The binder covers a largely hydrophobic surface, built from strands and flanking helices and edged with polar residues, on a JAB domain-containing protein from an unclassified Paenibacillus.

Target sequence: MNRKIYLSERTMTKMHELTKAYPDVENGGIIFGRMNTRWIKIYDVSDAGPRARRSRYGVVFDNTYLLEYTSRKEAEDHFFVGTWHSHPSGCSTYPSSTDKETMVLLSKNFEICYYPVFCITKFEDGLFSLNFYELNEKQRIATREYILF

The starting minibinder, 66 residues long: MIPGPTAEEMKNPELLRRWLARVKLVYEIQTYFSGGGLSPEERRSIEFIIRLAERLIRRLERERRR

Co-folded model of the target and the binder:
């Protein structure tokens, strides 16, 4: 319920690079790791893929890329634990109403993942920002701290 | 465009179930994340593939129980 989030430094660096590459549109992908009722350990994220379509309002993912990437991560015992996406320059890292709707739907429709985490990033004026969010039992957004490892 | 299962996955219901789980995950993420979403044609195609895979899995499981 109130799980500790561990984020590998390699994964943080990767999200920084992927966010910096598309500062004026949304980028995003899947968060991979392991979890239980006490912690989430994040080892990697995907990109949206080489055929993704990115805009200020969303990302249309490259399905072939995501399927292949997810298969490789599963072979490494790293599983879906959430999603991440970036917000364009000029926007906050707080979830929009559309983001919250997505969080609610994914939390209800994915029975094998209790309370997936959501990460929102931004790159603006040379500064990378990153925040984790979860929905609580009342479907309210809660910001979560994380520990680098 | 969704790459199909491998020949090994097509013959092994446990592997085909894992492939299908990945397809469903990506479909749900695509459905909820994109502002423009999948086209109606893309959505129908994926749903059709899911139904075919489910039928094949059931047939493979029956054949293994003999």
């Amino acid at each position: 319920m109130n799980r500790k989030i561990y984020l590998s430094e390699r994964t943080m660096t990767k999200m920084h690079e992927l966010t910096k590459a598309y500062p004026d549109v949304e980028n995003g992908g899947i968060i991979f790791g392991r979890m239980n009722t006490r912690w989430i350990k994040i080892y990697d994220v995907s990109d949206a893929g080489p055929r993704a379509r990115r805009s200020r309002y969303g990302v249309v993912f490259d399905n072939t890329y995501l399927l292949e990437y997810t298969s490789r991560k599963e072979a490494e015992d790293h599983f879906f634990v959430g999603t991440w996406h970036s917000h364009p320059s000029g926007c906050s890292t707080y979830p929009s109403s559309t983001d919250k709707e997505t969080m609610v739907l994914l939390s209800k429709n994915f029975e094998i993942c209790y309370y997936p985490v959501f990460c929102i990033t931004k790159f603006e004026d040379g500064l990378f920002s990153l925040n984790f969010y979860e929905l609580n039992e009342k479907q309210r957004i809660a910001t979560r701290e994380y520990i680098l490892f | 465009m969704i790459p199909g299962p491998t020949a090994e996955e097509m013959k092994n219901p446990e592997l085909l179930r894992r492939w299908l789980a990945r397809v469903k995950l990506v479909y749900e993420i695509q459905t909820y994340f994109s502002g423009g979403g999948l086209s109606p044609e893309e959505r129908r195609s994926i749903e059709f593939i899911i139904r075919l895979a489910e039928r094949l899995i059931r047939r493979l499981e029956r054949e293994r129980r003999r």

Every structure and binding outcome here is predicted from a modelled interface, not measured.

## Trial 1: positions 28 and 29

Binder Glu28 rests against target Asn109, and binder Ile29 against target Ile30, Phe61 and Phe80. With methionine in place of Glu28 and threonine in place of Ile29, both in helix 2, does the binder hold on more tightly?

Prediction: Seemingly not; its grip loosens greatly. No reliable pose emerges, and the start remains the working design. Polar threonine may suit that hydrophobic patch poorly, though either substitution could be responsible.

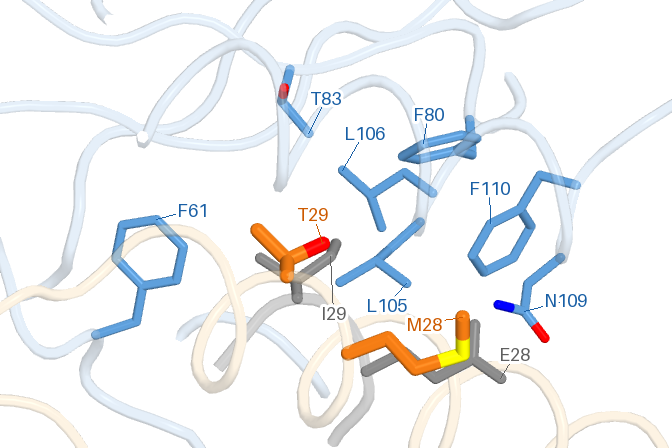
Methionine in place of Glu28 and threonine in place of Ile29 (old gray, new orange), with target Phe61, Phe80 and Asn109 (blue). These views use one predicted model apiece and draw its polar contacts as dashes; only those that persist from model to model count as bonds in the text.

## Trial 2: positions 22 and 28

In helix 2, Arg22 touches target Thr70 and Ser71 and forms a salt bridge with Glu74, while binder Glu28 meets target Asn109. Does histidine in place of Arg22, with aspartate in place of Glu28, improve binding, or is it a liability?

Prediction: It's a severe liability. The model finds no convincing pose, perhaps because the shorter side chains cannot reach their partners.

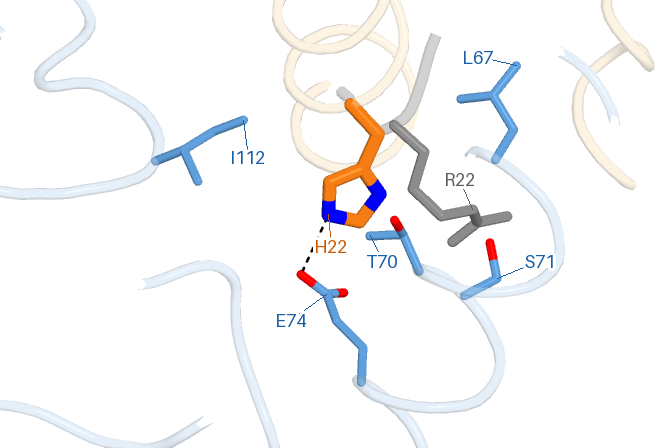
Histidine in place of Arg22, with target Thr70, Ser71 and Glu74.

## Trial 3: positions 32 and 38

Tyr32, in helix 2, lies against target Thr102 and Leu105; the binder's loop residue Leu38 grazes target Asn63. What do glycine in place of Tyr32 and isoleucine in place of Leu38 do to binding?

Prediction: They enhance it, and both enter the working design. Gly32 retains a backbone hydrogen bond to target Thr102, and Ile38 brushes target Val60. The backbones of binder Phe33 and Gly37 gain hydrogen bonds to target Val59 and Arg53, respectively, suggesting that the pair lets this segment settle closer.

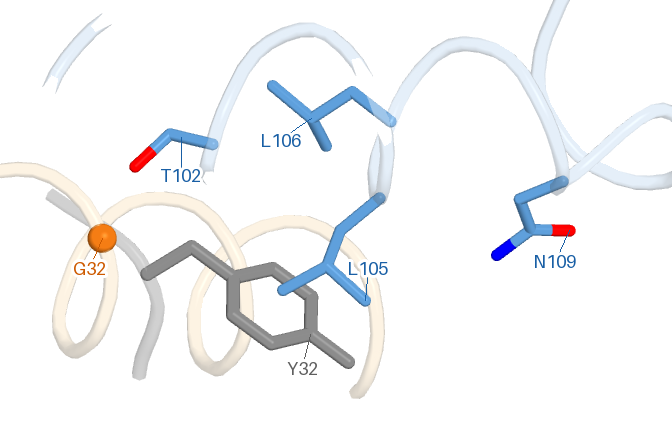
Glycine in place of Tyr32, with target Thr102 and Leu105.

## Trial 4: position 42

Glu42, in helix 3, only skims target Arg53. Does proline in place of Glu42 impair binding?

Prediction: Yes, binding is impaired. Pro42 makes no lasting target contact, binder Gly37 loses its bond to target Arg53, and binder Ser34 leaves target Val60. Proline's rigid backbone may disturb the preceding loop.

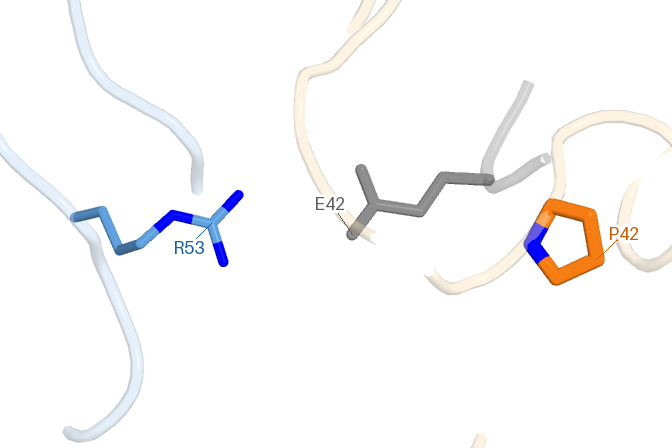
Proline in place of Glu42, with target Arg53.

## Trial 5: positions 25 and 26

In helix 2, Leu25 contacts target Phe80 and Ile112, and Val26 contacts target Asn63, Leu66 and Leu67. Imagine tyrosine in place of Leu25 and serine in place of Val26: how would affinity compare?

Prediction: Far lower than the working design's, with no dependable pose. Tyrosine may crowd its site, or serine may give up needed hydrophobic packing.

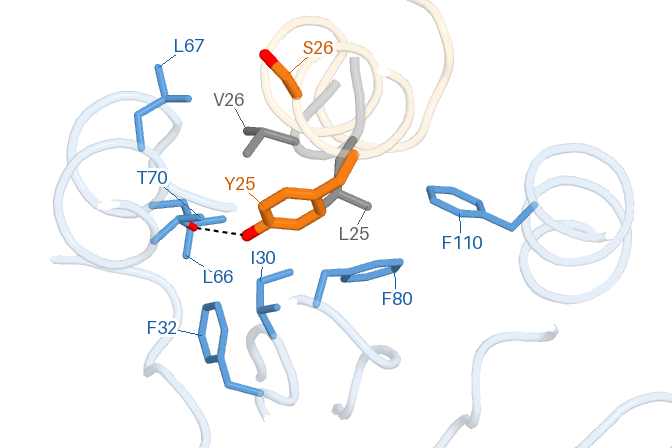
Tyrosine in place of Leu25 and serine in place of Val26, with target Leu66, Leu67 and Phe80.

## Trial 6: positions 29 and 30

Binder Ile29 now touches target Ile30, Phe61, Thr83 and Leu106. Its neighbour Gln30 lies against target Val60 and hydrogen-bonds to Asn63 and the Phe61 backbone. Do valine in place of Ile29 and asparagine in place of Gln30 tighten the hold?

Prediction: Seemingly not; the grip stays similar, and neither is kept. Val29 loses only target Ile30, and Asn30 preserves the hydrogen bonds, so shorter side chains of like chemistry appear tolerable.

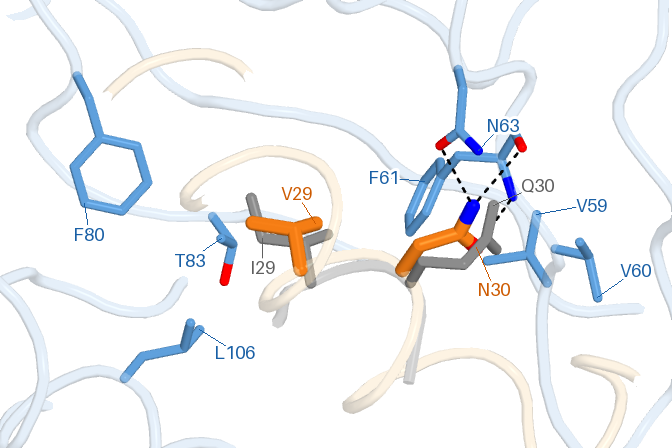
Valine in place of Ile29 and asparagine in place of Gln30, with target Phe61, Asn63 and Leu106.

## Trial 7: positions 26 and 30

Binder Val26 sits against target Leu66 and Leu67, and binder Gln30 bonds to target Phe61 and Asn63. Are threonine in place of Val26 and methionine in place of Gln30 an improvement or a liability?

Prediction: A liability. The pose changes, leaving Thr26 on target Leu67 alone and Met30 scarcely reaching target Asn63 and Leu67. Methionine's inability to reproduce the amide's hydrogen bonds may contribute, as may threonine's polarity.

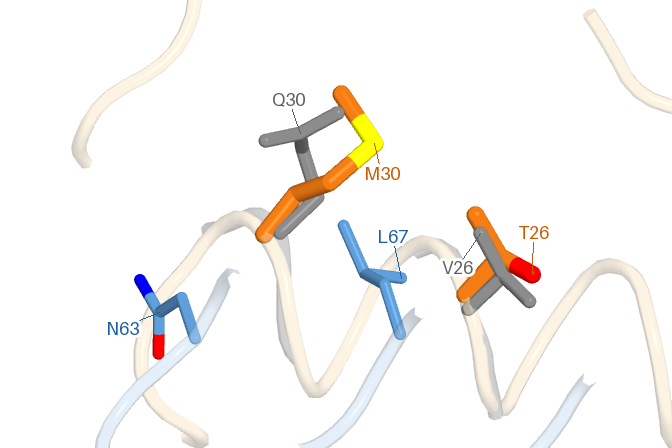
Threonine in place of Val26 and methionine in place of Gln30, old binder overlaid on the variant, with target Asn63 and Leu67.

## Trial 8: position 35

Gly35, in the binder's loop, lightly touches target Tyr57 and Gly58. What does arginine in place of Gly35 do to binding?

Prediction: It enhances binding and is carried forward. Arg35 hydrogen-bonds to the target's Tyr57 backbone, lies along Thr98 and forms a salt bridge with Asp99. Binder Ser34 adds a backbone bond to target Val59. The long, positive side chain probably helps by reaching an acidic partner that glycine cannot.

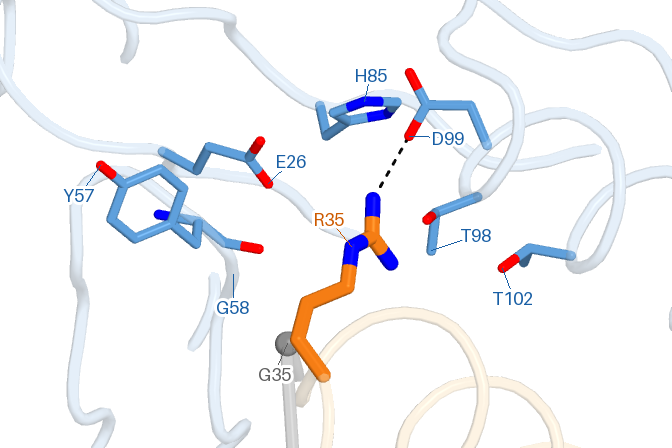
Arginine in place of Gly35, with target Tyr57, Thr98 and Asp99.

## Trial 9: positions 2, 37 and 42

Ile2, in the binder's opening loop, touches target Leu67; Gly37 bonds to target Arg53; Glu42 now has no steady partner. Do leucine in place of Ile2, serine in place of Gly37 and lysine in place of Glu42 impair binding?

Prediction: Yes, binding is impaired. Leu2 still meets target Leu67 and Lys42 stays free, but Ser37 merely grazes target Val60. The loss of backbone bonds to target Arg53 and Val59 may explain the decline.

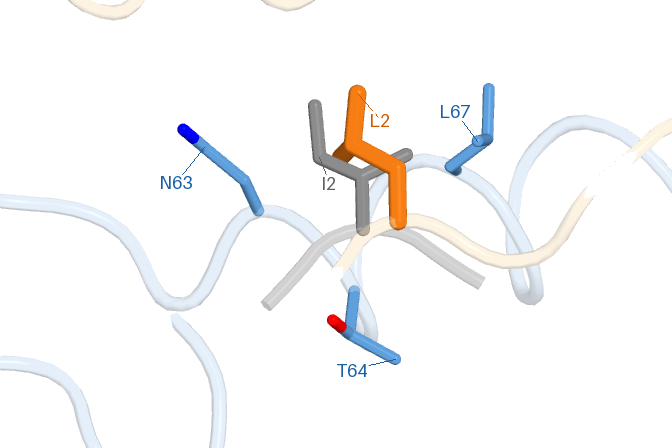
Leucine in place of Ile2, with target Asn63, Thr64 and Leu67.

## Trial 10: positions 28, 29 and 46

On the binder, Glu28 hydrogen-bonds to target Asn109, Ile29 occupies the patch around target Phe61, and Ile46 of helix 3 brushes target Asn63. With leucine in place of each of Glu28, Ile29 and Ile46, how would affinity compare?

Prediction: Higher, so this becomes the working design. Leu28 spreads across target Leu105, Leu106 and Asn109, Leu29 keeps its patch except target Phe80, and Leu46 remains peripheral. Broader hydrophobic coverage plausibly helps, though no substitution is isolated.

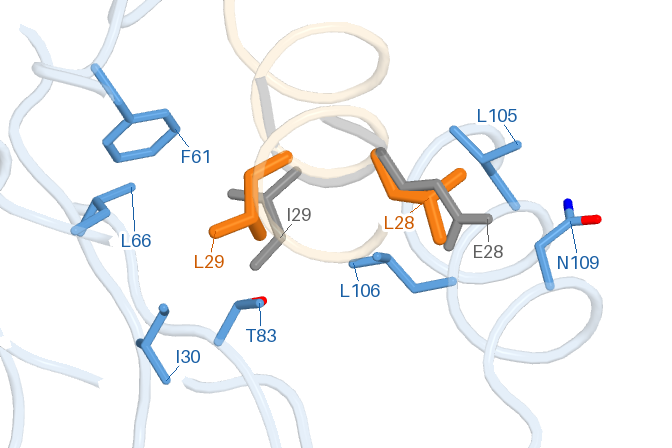
Leucine in place of both Glu28 and Ile29, with target Phe61, Leu105 and Leu106.

## Trial 11: positions 28 and 30

Binder Leu28 covers target Leu105, Leu106 and Asn109, while binder Gln30 bonds to target Phe61 and Asn63. Do asparagine in place of Leu28 and tyrosine in place of Gln30 give a tighter hold?

Prediction: Seemingly not; the grip loosens sharply, and no credible pose remains. Asparagine may sacrifice hydrophobic packing, and tyrosine may be too bulky for the amide's site.

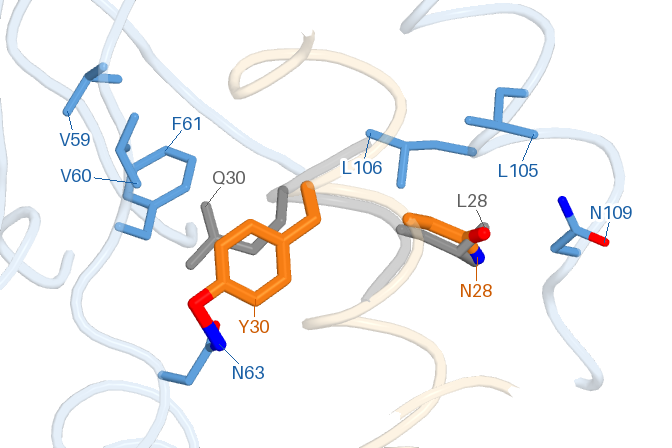
Asparagine in place of Leu28 and tyrosine in place of Gln30, with target Phe61, Asn63 and Leu105.

## Trial 12: positions 19 and 37

Trp19, in helix 2, has no stable target contact; binder Gly37 bonds through its backbone to target Arg53. Do phenylalanine in place of Trp19 and arginine in place of Gly37 improve binding, or are they a liability?

Prediction: They improve binding, and both are kept. Phe19 stays off the target, and Arg37 retains the backbone bond. Packing elsewhere shows both gains and losses, so the contacts offer no clear explanation.

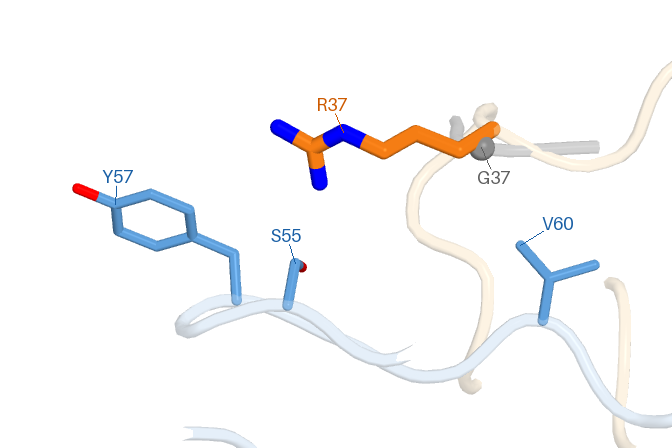
Arginine in place of Gly37, with target Ser55, Tyr57 and Val60.

## Trial 13: positions 7 and 11

Ala7 and Lys11, in the binder's first helix, make no persistent target contact. What do proline in place of Ala7 and arginine in place of Lys11 do to binding?

Prediction: They leave it about unchanged and are not adopted. Neither new residue engages the target, which is probably why.

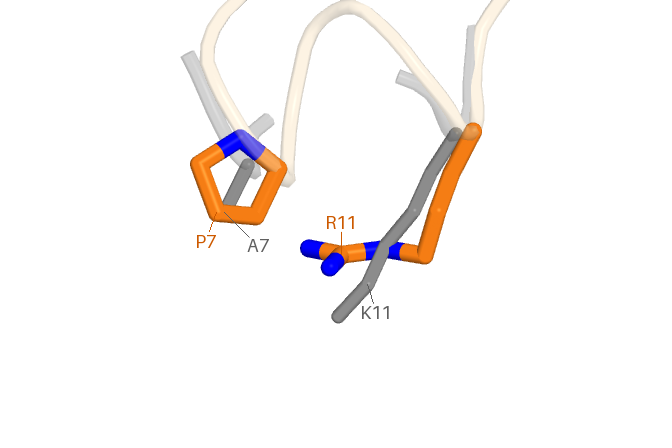
Proline in place of Ala7 and arginine in place of Lys11, with no target residue near enough to draw.

## Trial 14: positions 21 and 26

In helix 2, Ala21 lacks a steady partner, while Val26 meets target Asn63, Leu66 and Leu67. Do glycine in place of Ala21 and isoleucine in place of Val26 impair binding?

Prediction: No; binding stays about the same, and the working design stands. Gly21 is unengaged, and Ile26 keeps valine's partners, suggesting room for a slightly larger hydrophobic group.

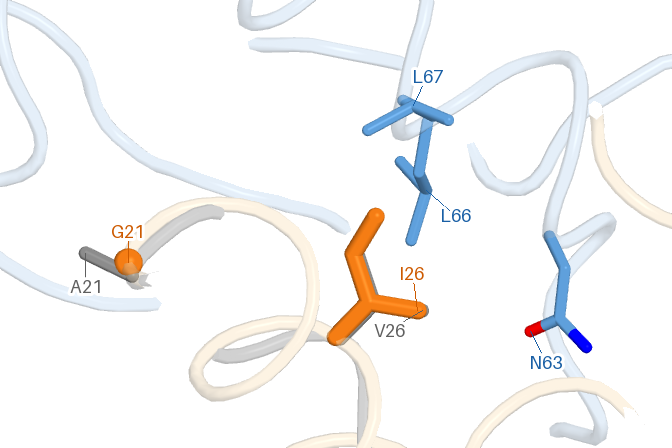
Glycine in place of Ala21 and isoleucine in place of Val26, with target Asn63, Leu66 and Leu67.

## Trial 15: positions 21 and 57

Neither binder Ala21 nor Ile57, in helix 3, consistently touches the target. Imagine glycine in place of Ala21 and leucine in place of Ile57: how would affinity compare?

Prediction: Roughly unchanged, and neither is kept. Both new residues remain outside the interface, the likely reason.

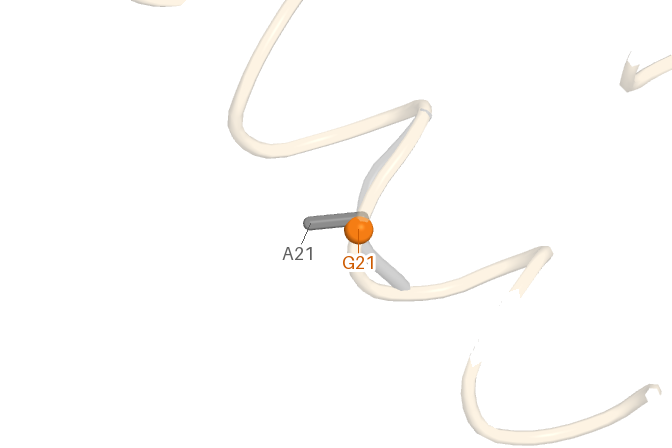
Glycine in place of Ala21, with no target residue near enough to draw.

## Trial 16: positions 26 and 35

Binder Val26 rests on target Asn63, Leu66 and Leu67, while binder Arg35 engages target Tyr57, Thr98, Asp99 and Thr102. Do arginine in place of Val26 and glutamine in place of Arg35 tighten the hold?

Prediction: Seemingly not; the grip loosens greatly, with no trustworthy pose. The pair probably forces a bulky charge against leucines while removing a salt bridge.

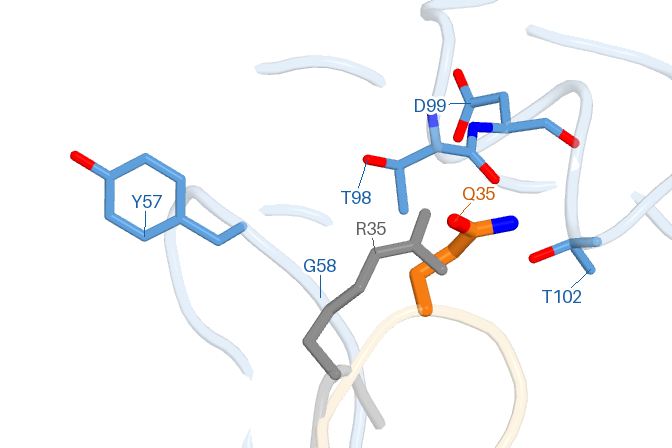
Glutamine in place of Arg35, overlaid on the working design's pose, with target Tyr57, Asp99 and Thr102.

## What the target wants

The best design comes from trial 12 and is predicted to bind far better than the start, with a confidently modelled interface.

Its sequence: MIPGPTAEEMKNPELLRRFLARVKLVYLLQTGFSRGRISPEERRSLEFIIRLAERLIRRLERERRR

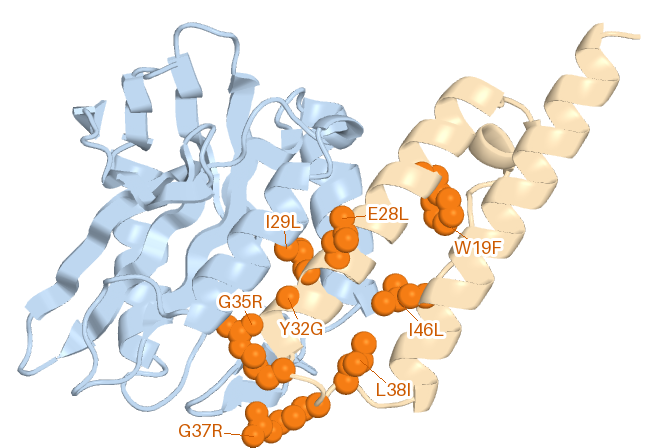
The final complex, target pale blue and binder pale orange, with side chains that differ from the start as orange spheres.

The predictions favor an interface carried by binder helix 2, with aliphatic side chains at 25, 26, 28 and 29 covering target Phe61, Leu66, Leu67, Phe80, Leu105 and Leu106. They favor an amide at 30, bonded to target Asn63 and the Phe61 backbone. Binder Arg22, paired with target Glu74, and binder Phe33, against target Phe61 and His85, persist from the start, though Phe33 is never varied.

Where that helix gives way to a loop, they favor arginine at 35, reaching target Asp99, and backbone bonds to target Arg53, Val59 and Thr102. Binder Gly32, Arg37 and Ile38 fit this arrangement, although each arrives alongside another substitution.

They disfavor proline at 42 and, on evidence from combined substitutions only, polar or charged residues at 26, small polar ones at 28 or 29, tyrosine at 25, and loss of the amide at 30 or the arginines at 22 and 35.